# Designing a minibinder against a Cyanophyceae opioid growth factor receptor-related protein

The target was an opioid growth factor receptor-related protein from Cyanophyceae, possibly a single domain of it.

Target sequence: MNHQKQLTAMLIPFYLGEQQDSEGRTIQEMWAWDFEELECVHNYIQWLFPLPEQSAFNHNAPIVNEEVIQAFQDNPHLRQNLLRSFTVMLKFYGLQRHESNDGKILVSQSEDYPNRKREWVHPSFYYFKTNK

Starting minibinder: MEKIKYFRFEDGDYFIYFDLALNEDGKPTIVLDSNNLDDMFRLAKIFTLIAEAEEREEELEEEEDDKEELEEFEELREKLSKYLEKLIGDPDE

Co-folded model of the target and the binder:
């Protein structure tokens, strides 16, 4: 089994909160990170939001295949955990979600958006935080 | 919910598409189908690309001798951030 197939096989146990990712981190740890940790920790985003394409930046990123997609479609715990990851990241960017009456998710600015926008757009602020 | 326009980001090998709808105030907002994983992952791709560019910028700053590559990733992150602002806010801001 090649390295990519091994990483992909880890996705479901990781997303269920049962096993660590390739760097020894759990999804529960990532959900608990504060904004400084979300900004400064590397190579976690591909585990929270795995994509069906190879990452240009992280050679240890898992790739979503049809089996993983089917598992998310069949298992409401996986979908709940995906929504929790999404909520954490929306908050980091100063965004929020709400559900419409017809079951759609709407994404909009939160009250904190002006503060968060300044932080993720401005390059010198990021550099200042990582030197502390 | 009625779609009103398309936003498209393309930069080299990176491209992302979104459909928008009007919210109750008549402003654009991103609409996702909670049962459609592709919708969720399209927005997540913006977050992923911004985070990856920031990580590469940090690595390049520590090396100090790759200033041209650093500027390329800073520019990518700025383009993605402006694209996100257009998707979720007042597009003329």
């Amino acid at each position: 089994m090649n390295h990519q197939k091994q990483l992909t096989a880890m996705l479901i146990p990781f997303y269920l909160g049962e096993q660590q990712d390739s760097e020894g981190r759990t999804i529960q740890e990532m959900w608990a990170w504060d904004f400084e940790e979300l900004e400064c920790v590397h190579n976690y985003i591909q585990w929270l939001f795995p994509l069906p394409e190879q990452s240009a930046f992280n050679h240890n990123a898992p790739i979503v295949n049809e089996e993983v997609i089917q598992a998310f479609q069949d298992n409401p715990h996986l979908r709940q955990n995906l929504l929790r990851s999404f909520t954490v990241m929306l908050k980091f960017y100063g965004l929020q979600r709400h559900e419409s009456n017809d079951g759609k998710i709407l994404v909009s600015q939160s009250e904190d958006y002006p503060n968060r926008k300044r932080e993720w757009v401005h390059p010198s602020f990021y550099y200042f935080k990582t030197n502390k | 919910m009625e779609k009103i326009k398309y936003f498209r980001f393309e930069d080299g090998d990176y491209f992302i598409y979104f459909d928008l709808a009007l919210n109750e105030d008549g402003k654009p907002t991103i609409v996702l189908d909670s049962n459609n994983l592709d919708d969720m992952f399209r927005l997540a791709k913006i977050f992923t690309l911004i985070a990856e560019a920031e990580e590469r910028e940090e690595e390049l700053e520590e090396e100090e001798d790759d200033k041209e590559e650093l500027e390329e990733f800073e520019e990518l992150r700025e383009k993605l951030s402006k694209y996100l602002e257009k998707l979720i806010g007042d597009p003329d801001e």

All structures and outcomes here were predicted computationally, and none was tested in the lab.

## Round 1: E59I

E59I left predicted affinity about where it was. Neither glutamate nor isoleucine at this site on the binder's first helix held a steady contact with the target, so the added hydrophobic surface apparently had nothing to bury against. The starting design remained the current lead.

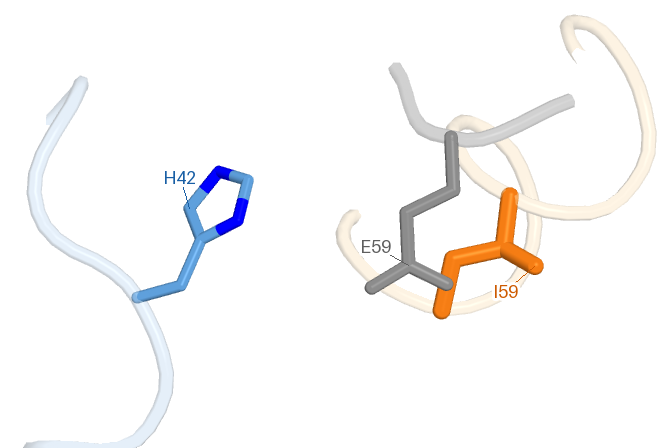
E59I near target H42, with the old side chain in gray, the new one in orange and target residues in blue. Only one of the repeated predictions is pictured each time, with dashes for its possible hydrogen bonds; some don't hold up in repeat predictions, and the text doesn't count them.

## Round 2: A44L+R77F

A44L+R77F was strongly disfavored by the calculation and was dropped. Binder A44, in the first helix, had rested against target F49, and R77, in the second, against target P123. The variant could not be placed reliably on the target. Leucine may have crowded a spot sized for alanine, but the phenylalanine could also have been responsible.

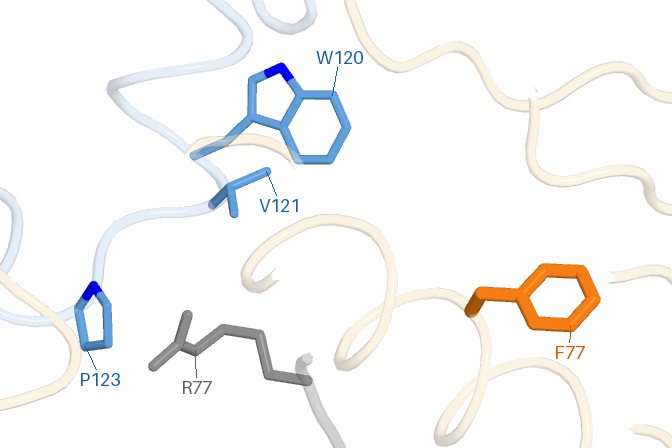
R77F beside target W120, V121 and P123, with the variant superimposed on the earlier design's pose.

## Round 3: L43S

L43S ranked about level with the current lead and was not kept. Serine gave up the leucine's contact from the first helix to target F86, while binder F47 picked up F86 and binder F41 reached target L82. Those neighbors may have made up the loss.

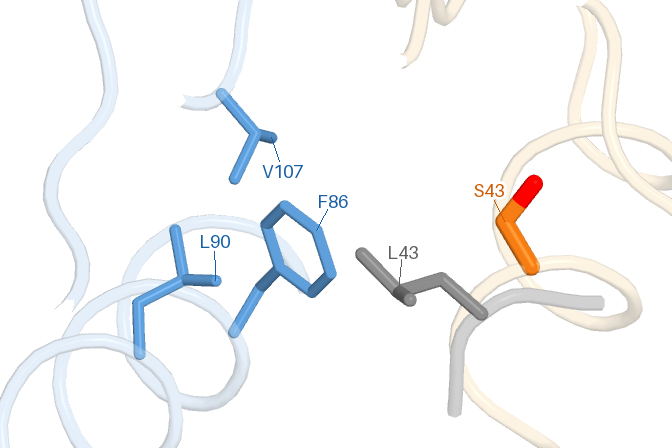
L43S with target F86, L90 and V107.

## Round 4: A51K+L70Q

A51K+L70Q came out ahead in the prediction and became the current lead. In the first helix, A51 had touched only target I45. Lysine lay along target Y44 and I45 and hydrogen-bonded to the backbone of L38 and E39. That chemistry suits the end of a target helix, where exposed carbonyls can accept an amino group.

Position 70, in the second helix, went from no steady contact to grazing target Y126, and binder E57 and E58 gained target F125. The lysine looked like the main contributor, though it was never tried alone.

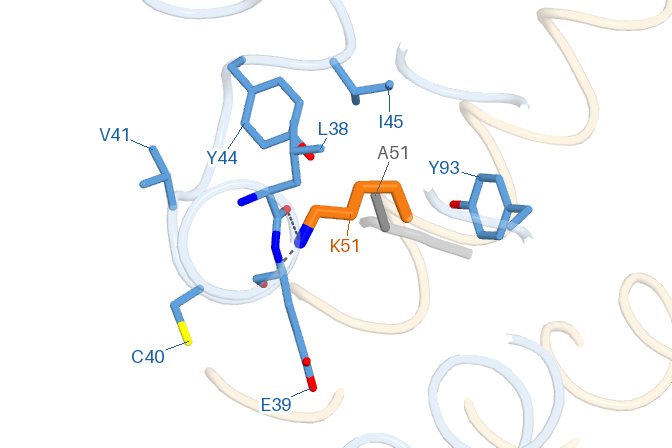
A51K among target L38, E39, Y44 and I45.

## Round 5: R77L+D90K

Predicted affinity fell with R77L+D90K, so the pair was set aside. Leucine lost the arginine's hydrogen bond to the target V121 backbone and its packing against P123. In the binder's tail, D90 had hydrogen-bonded to target Y113 and formed a salt bridge with K117, whereas lysine only brushed Q109 and Y113. Reversing the charge near K117 was a plausible cause, as was the loss of binder S81's contact with target W120.

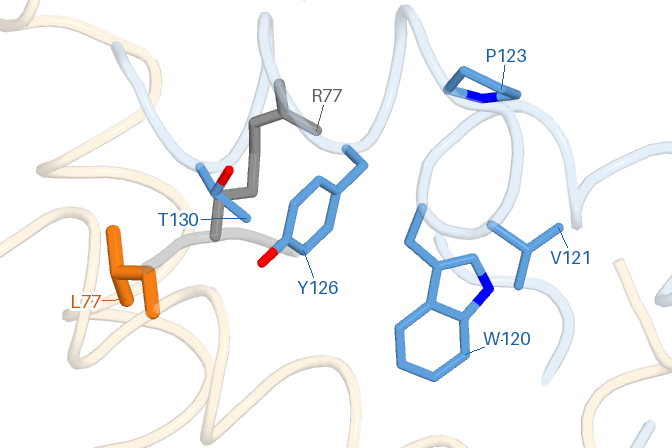
R77L near target W120, V121 and P123.

## Round 6: F47L+D90E

F47L+D90E made little difference to the prediction, and the current lead stood. From the first helix, leucine still reached target F49, F86 and Y93, but no longer M89, L90 or L95. Glutamate at 90 lost the links to target Y113 and K117, so those were evidently dispensable in this variant. New contacts, including binder M40 with target L83 and binder I50 with target W120, may have compensated.

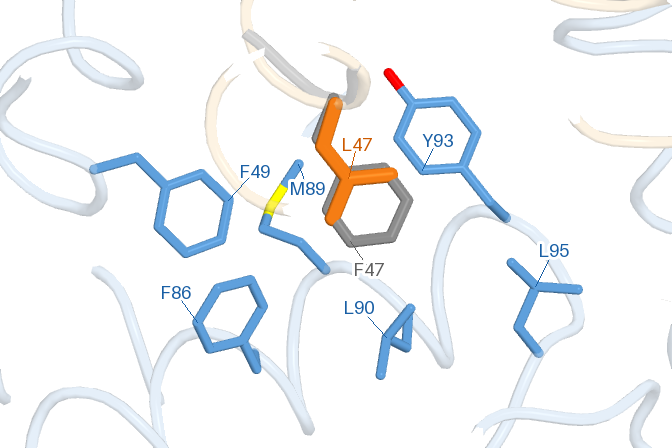
F47L with target F49, F86, M89, L90, Y93 and L95.

## Round 7: L37E+M40V

L37E+M40V ranked far lower and was discarded. Near the start of the first helix, L37 had packed against target F72 and Q73, and M40 against F86. The model found no trustworthy binding arrangement for the variant. A charge is costly to bury on a hydrophobic surface, and valine is shorter and less suited to helices than methionine, so either could have done the damage.

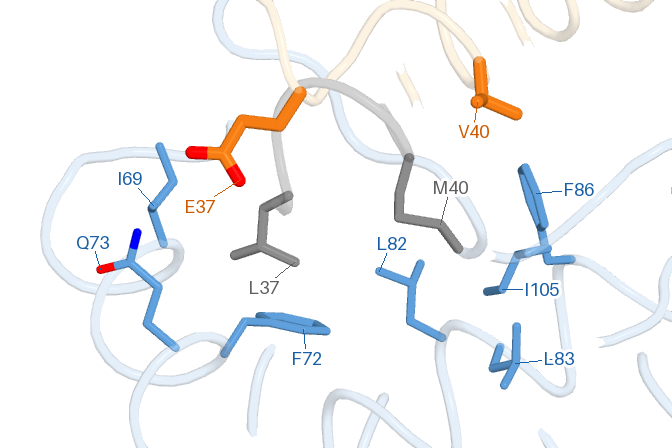
L37E+M40V near target F72, Q73 and F86, with the variant superimposed on the earlier design's pose.

## Round 8: L32W

L32W made the design less likely to bind, by the model, and was not adopted. On the binder's third strand, tryptophan kept the leucine's backbone pairing with target I105 and its packing against I105 and F86, and also reached L83. However, binder D33 lost its salt bridge to target K104, while binder S34 and M40 lost target I105 and F86, respectively. The large ring seemed to displace its neighbors.

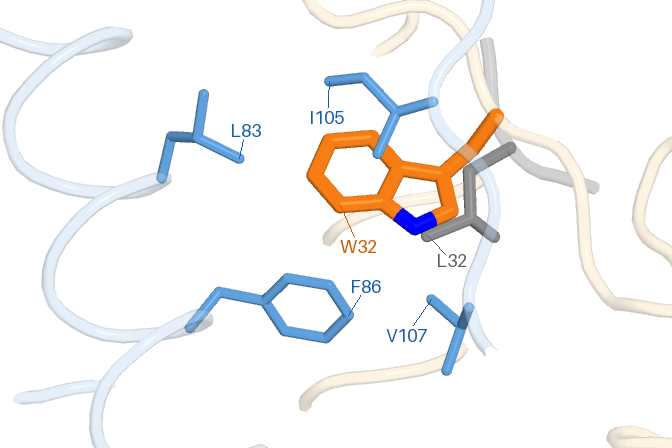
L32W with target L83, F86 and I105.

## Round 9: R77V

With R77V alone, predicted affinity was essentially unchanged, and arginine stayed. Valine exchanged the contacts with target V121 and P123 for packing against F125. The arginine's hydrogen bond therefore seemed optional, which cast some suspicion on the partner substitutions in rounds 2 and 5, although phenylalanine and leucine need not behave like valine.

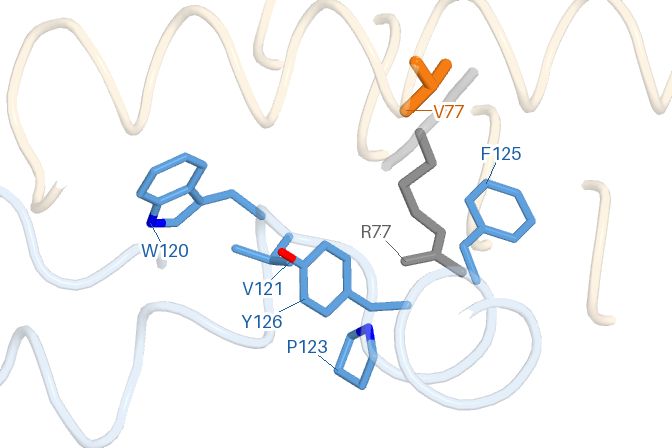
R77V near target V121, P123 and F125.

## Round 10: E85A

E85A was favored by the calculation and became the current lead. The glutamate, in the second helix, had lain against target K117 and W120, while alanine only skimmed Y113 and W120. No gain in contacts explained the result. Alanine may have helped by stabilizing the helix or by removing a partly buried charge.

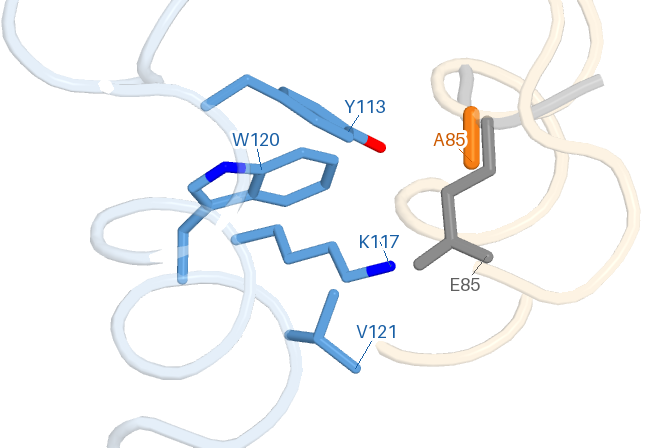
E85A beside target Y113, K117 and W120.

## Round 11: I30M+A44I

I30M+A44I came out far behind in the prediction and was dropped. On the third strand, I30 had both paired its backbone with target V107 and packed against it, and methionine did neither. Isoleucine at 44 touched target F49 and F86, as alanine had. The broken strand pairing was the more visible problem, but this was also another large setback involving a bulkier residue at 44.

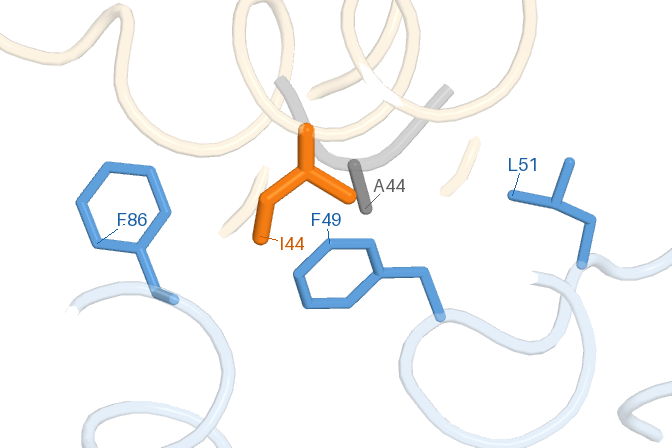
A44I with target F49, L51 and F86.

## Round 12: T29V

Predicted affinity rose with T29V, which was carried into the current lead. Threonine had lightly touched target L106, V107 and S108, and valine lightly touched V107 and S108, so the contacts gave no clear explanation. Replacing a hydroxyl with a methyl kept the strand-friendly branched shape and may have made it easier to shed water there.

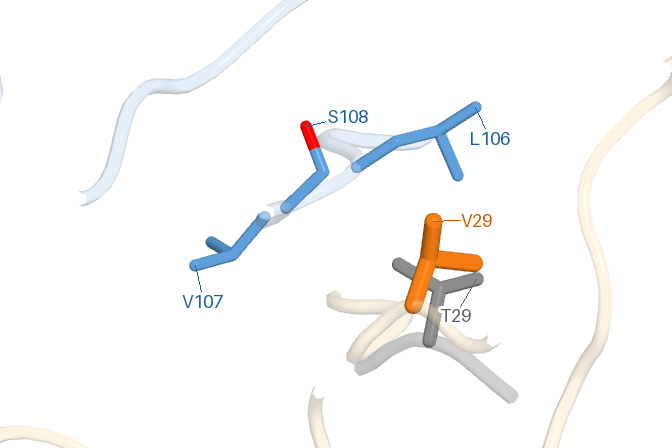
T29V alongside target L106, V107 and S108.

## Round 13: I30V

I30V ranked far below the current lead and was not kept. Valine preserved the backbone hydrogen bonding to target V107 but lost the side-chain packing against it. With just a methyl group removed, the result suggested that this site needed isoleucine's full shape as well as the strand pairing.

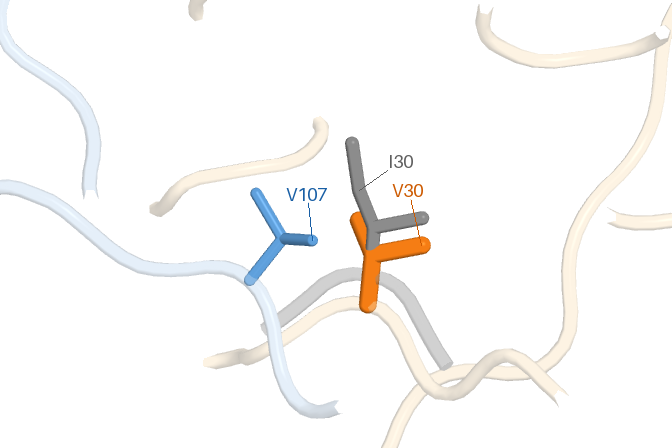
I30V opposite target V107.

## Round 14: N36D+A44G

N36D+A44G ranked higher and became the current lead. Loop position 36 had no steady target contact before or after, though aspartate can stabilize the start of a helix. Glycine made only slight contact with target F49 and F86, where alanine had packed, and binder F41 gained target V64, I69 and F72. Removing the methyl may have let the first helix settle closer. That would fit the poor showing of leucine and isoleucine at 44, but none of these was tried alone.

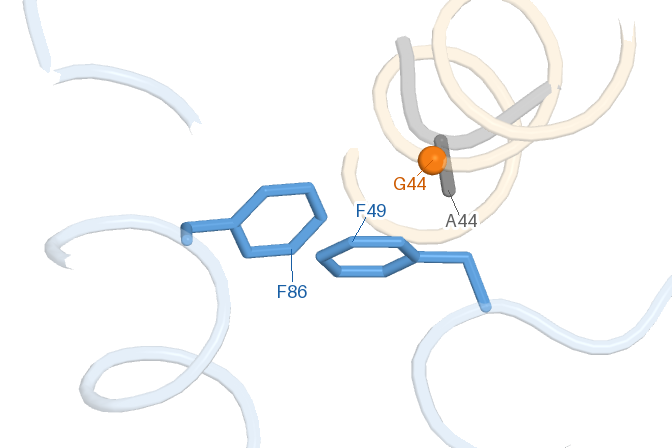
A44G facing target F49 and F86.

## Round 15: S34Q+L49K

S34Q+L49K was disfavored by the calculation and left behind. Glutamine, in the loop after the third strand, touched target I105 as serine had. In the first helix, lysine replaced a faint contact with target L51 by a salt bridge to E53. The contacts did not account for the decline, but exposed salt bridges often add little because they compete with water.

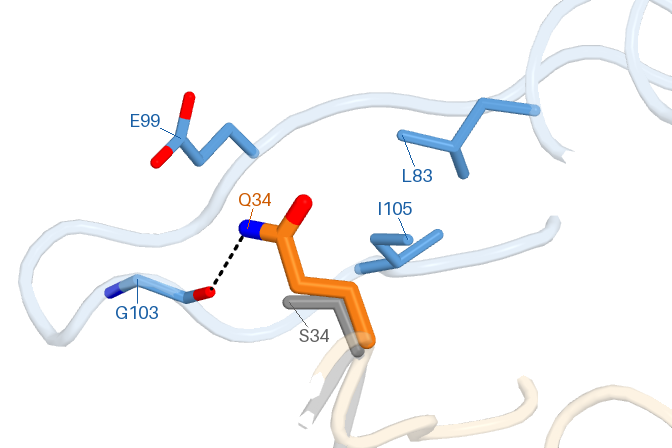
S34Q near target L83, G103 and I105.

## Round 16: A85L+E93W

A85L+E93W lowered predicted affinity, and the current lead was retained. Leucine packed against target W120 and V121, more fully than alanine had. At the binder's C-terminus, E93 had lain against target K117, while tryptophan found no steady partner. Losing an acid near that lysine may have hurt, or position 85 may prefer a small residue, as round 10 suggested.

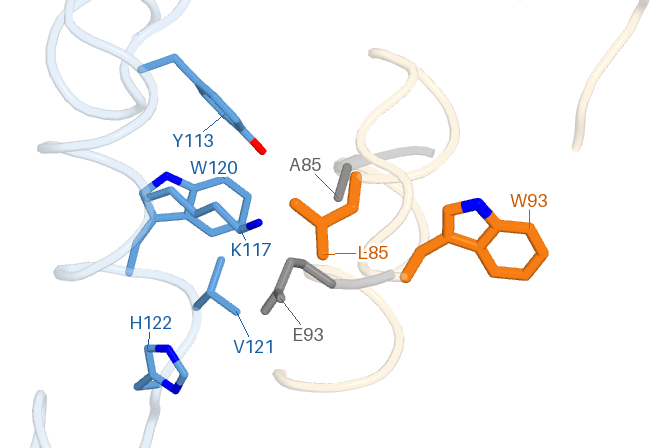
A85L+E93W near target Y113, K117, W120 and V121.

## Round 17: I30V+M40Q

I30V+M40Q was much less likely to bind, by the model, and was discarded. Valine again lost the packing against target V107. Glutamine gave up the methionine's packing against target F86 and I105, only grazing L82, L83 and I105, and binder L37 and F41 both lost target I69. An amide seemed a poor match for this hydrophobic patch, but I30V alone had already caused a large drop.

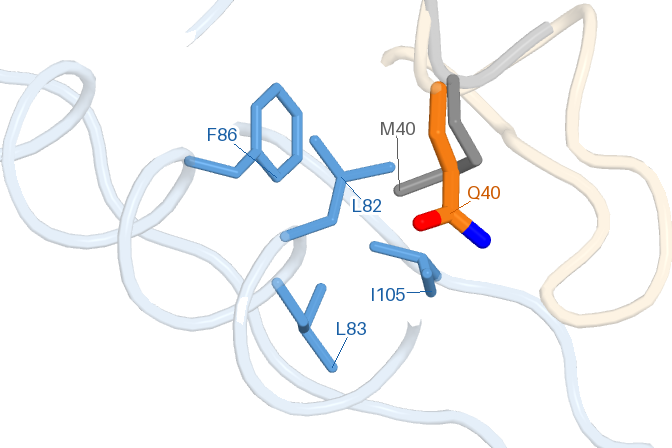
M40Q with target L82, L83, F86 and I105.

## Round 18: I30V

I30V by itself, now on the lead containing N36D+A44G, again came out far behind in the prediction and was not kept. The backbone pairing with target V107 survived and the side-chain contact did not, so the need for isoleucine appeared to hold in both backgrounds.

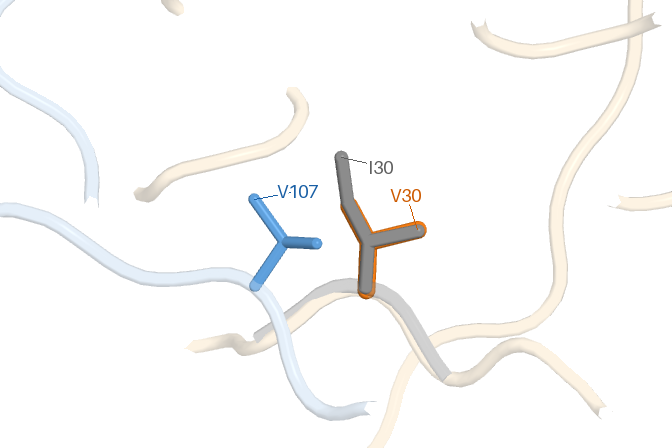
I30V next to target V107.

## The resulting design and what the target wants

The best design was the lead from round 14, carrying T29V+N36D+A44G+A51K+L70Q+E85A. It ranked far higher than the start, with a confidently predicted interface.

Final sequence: MEKIKYFRFEDGDYFIYFDLALNEDGKPVIVLDSNDLDDMFRLGKIFTLIKEAEEREEELEEEEDDKEEQEEFEELREKLSKYLAKLIGDPDE

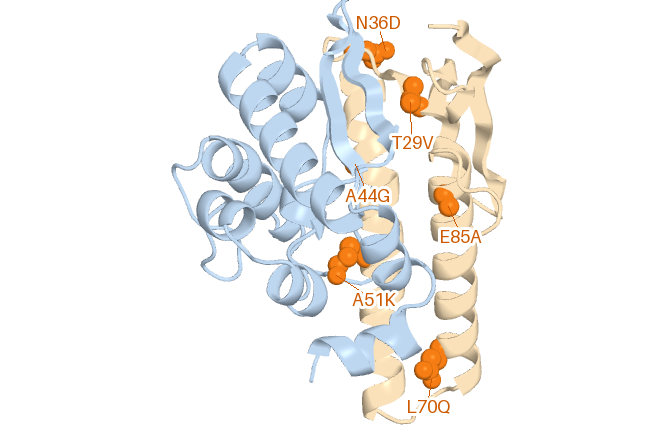
The whole final complex, with the target in pale blue, the binder in pale orange and side chains that differ from the start as orange spheres.

The predictions favored a binder strand paired with target I105 and V107, with valine at 29, isoleucine at 30 and leucine at 32. Fit mattered here: valine at 30 appeared too small, and tryptophan at 32 too large.

Along the first helix, the favored designs kept hydrophobic L37, M40, F41 and F47 against the target surface around F49, I69, F72 and F86. They had glycine or alanine at 44, and a lysine at 51 reaching the backbone of target L38 and E39, although the evidence for both came from paired substitutions. Binder E52 and E55 supplied hydrogen bonds to target Q46, S55 and N43 but were never varied.

On the second helix, the calculation preferred alanine at 85, beside the contacts from binder L84 to target W120 and binder I88 to target Y113. The tail stayed acidic near target K117. Binder positions 43, 59 and 77 each tolerated a very different side chain.

The clearest things to avoid, by the model, were shortening I30 and putting a bulky ring at 32. Variants with a large residue at 44, a charged or polar one at 37 or 40, or a lysine at 90 were also disfavored, though each carried a second substitution that may have shared the blame.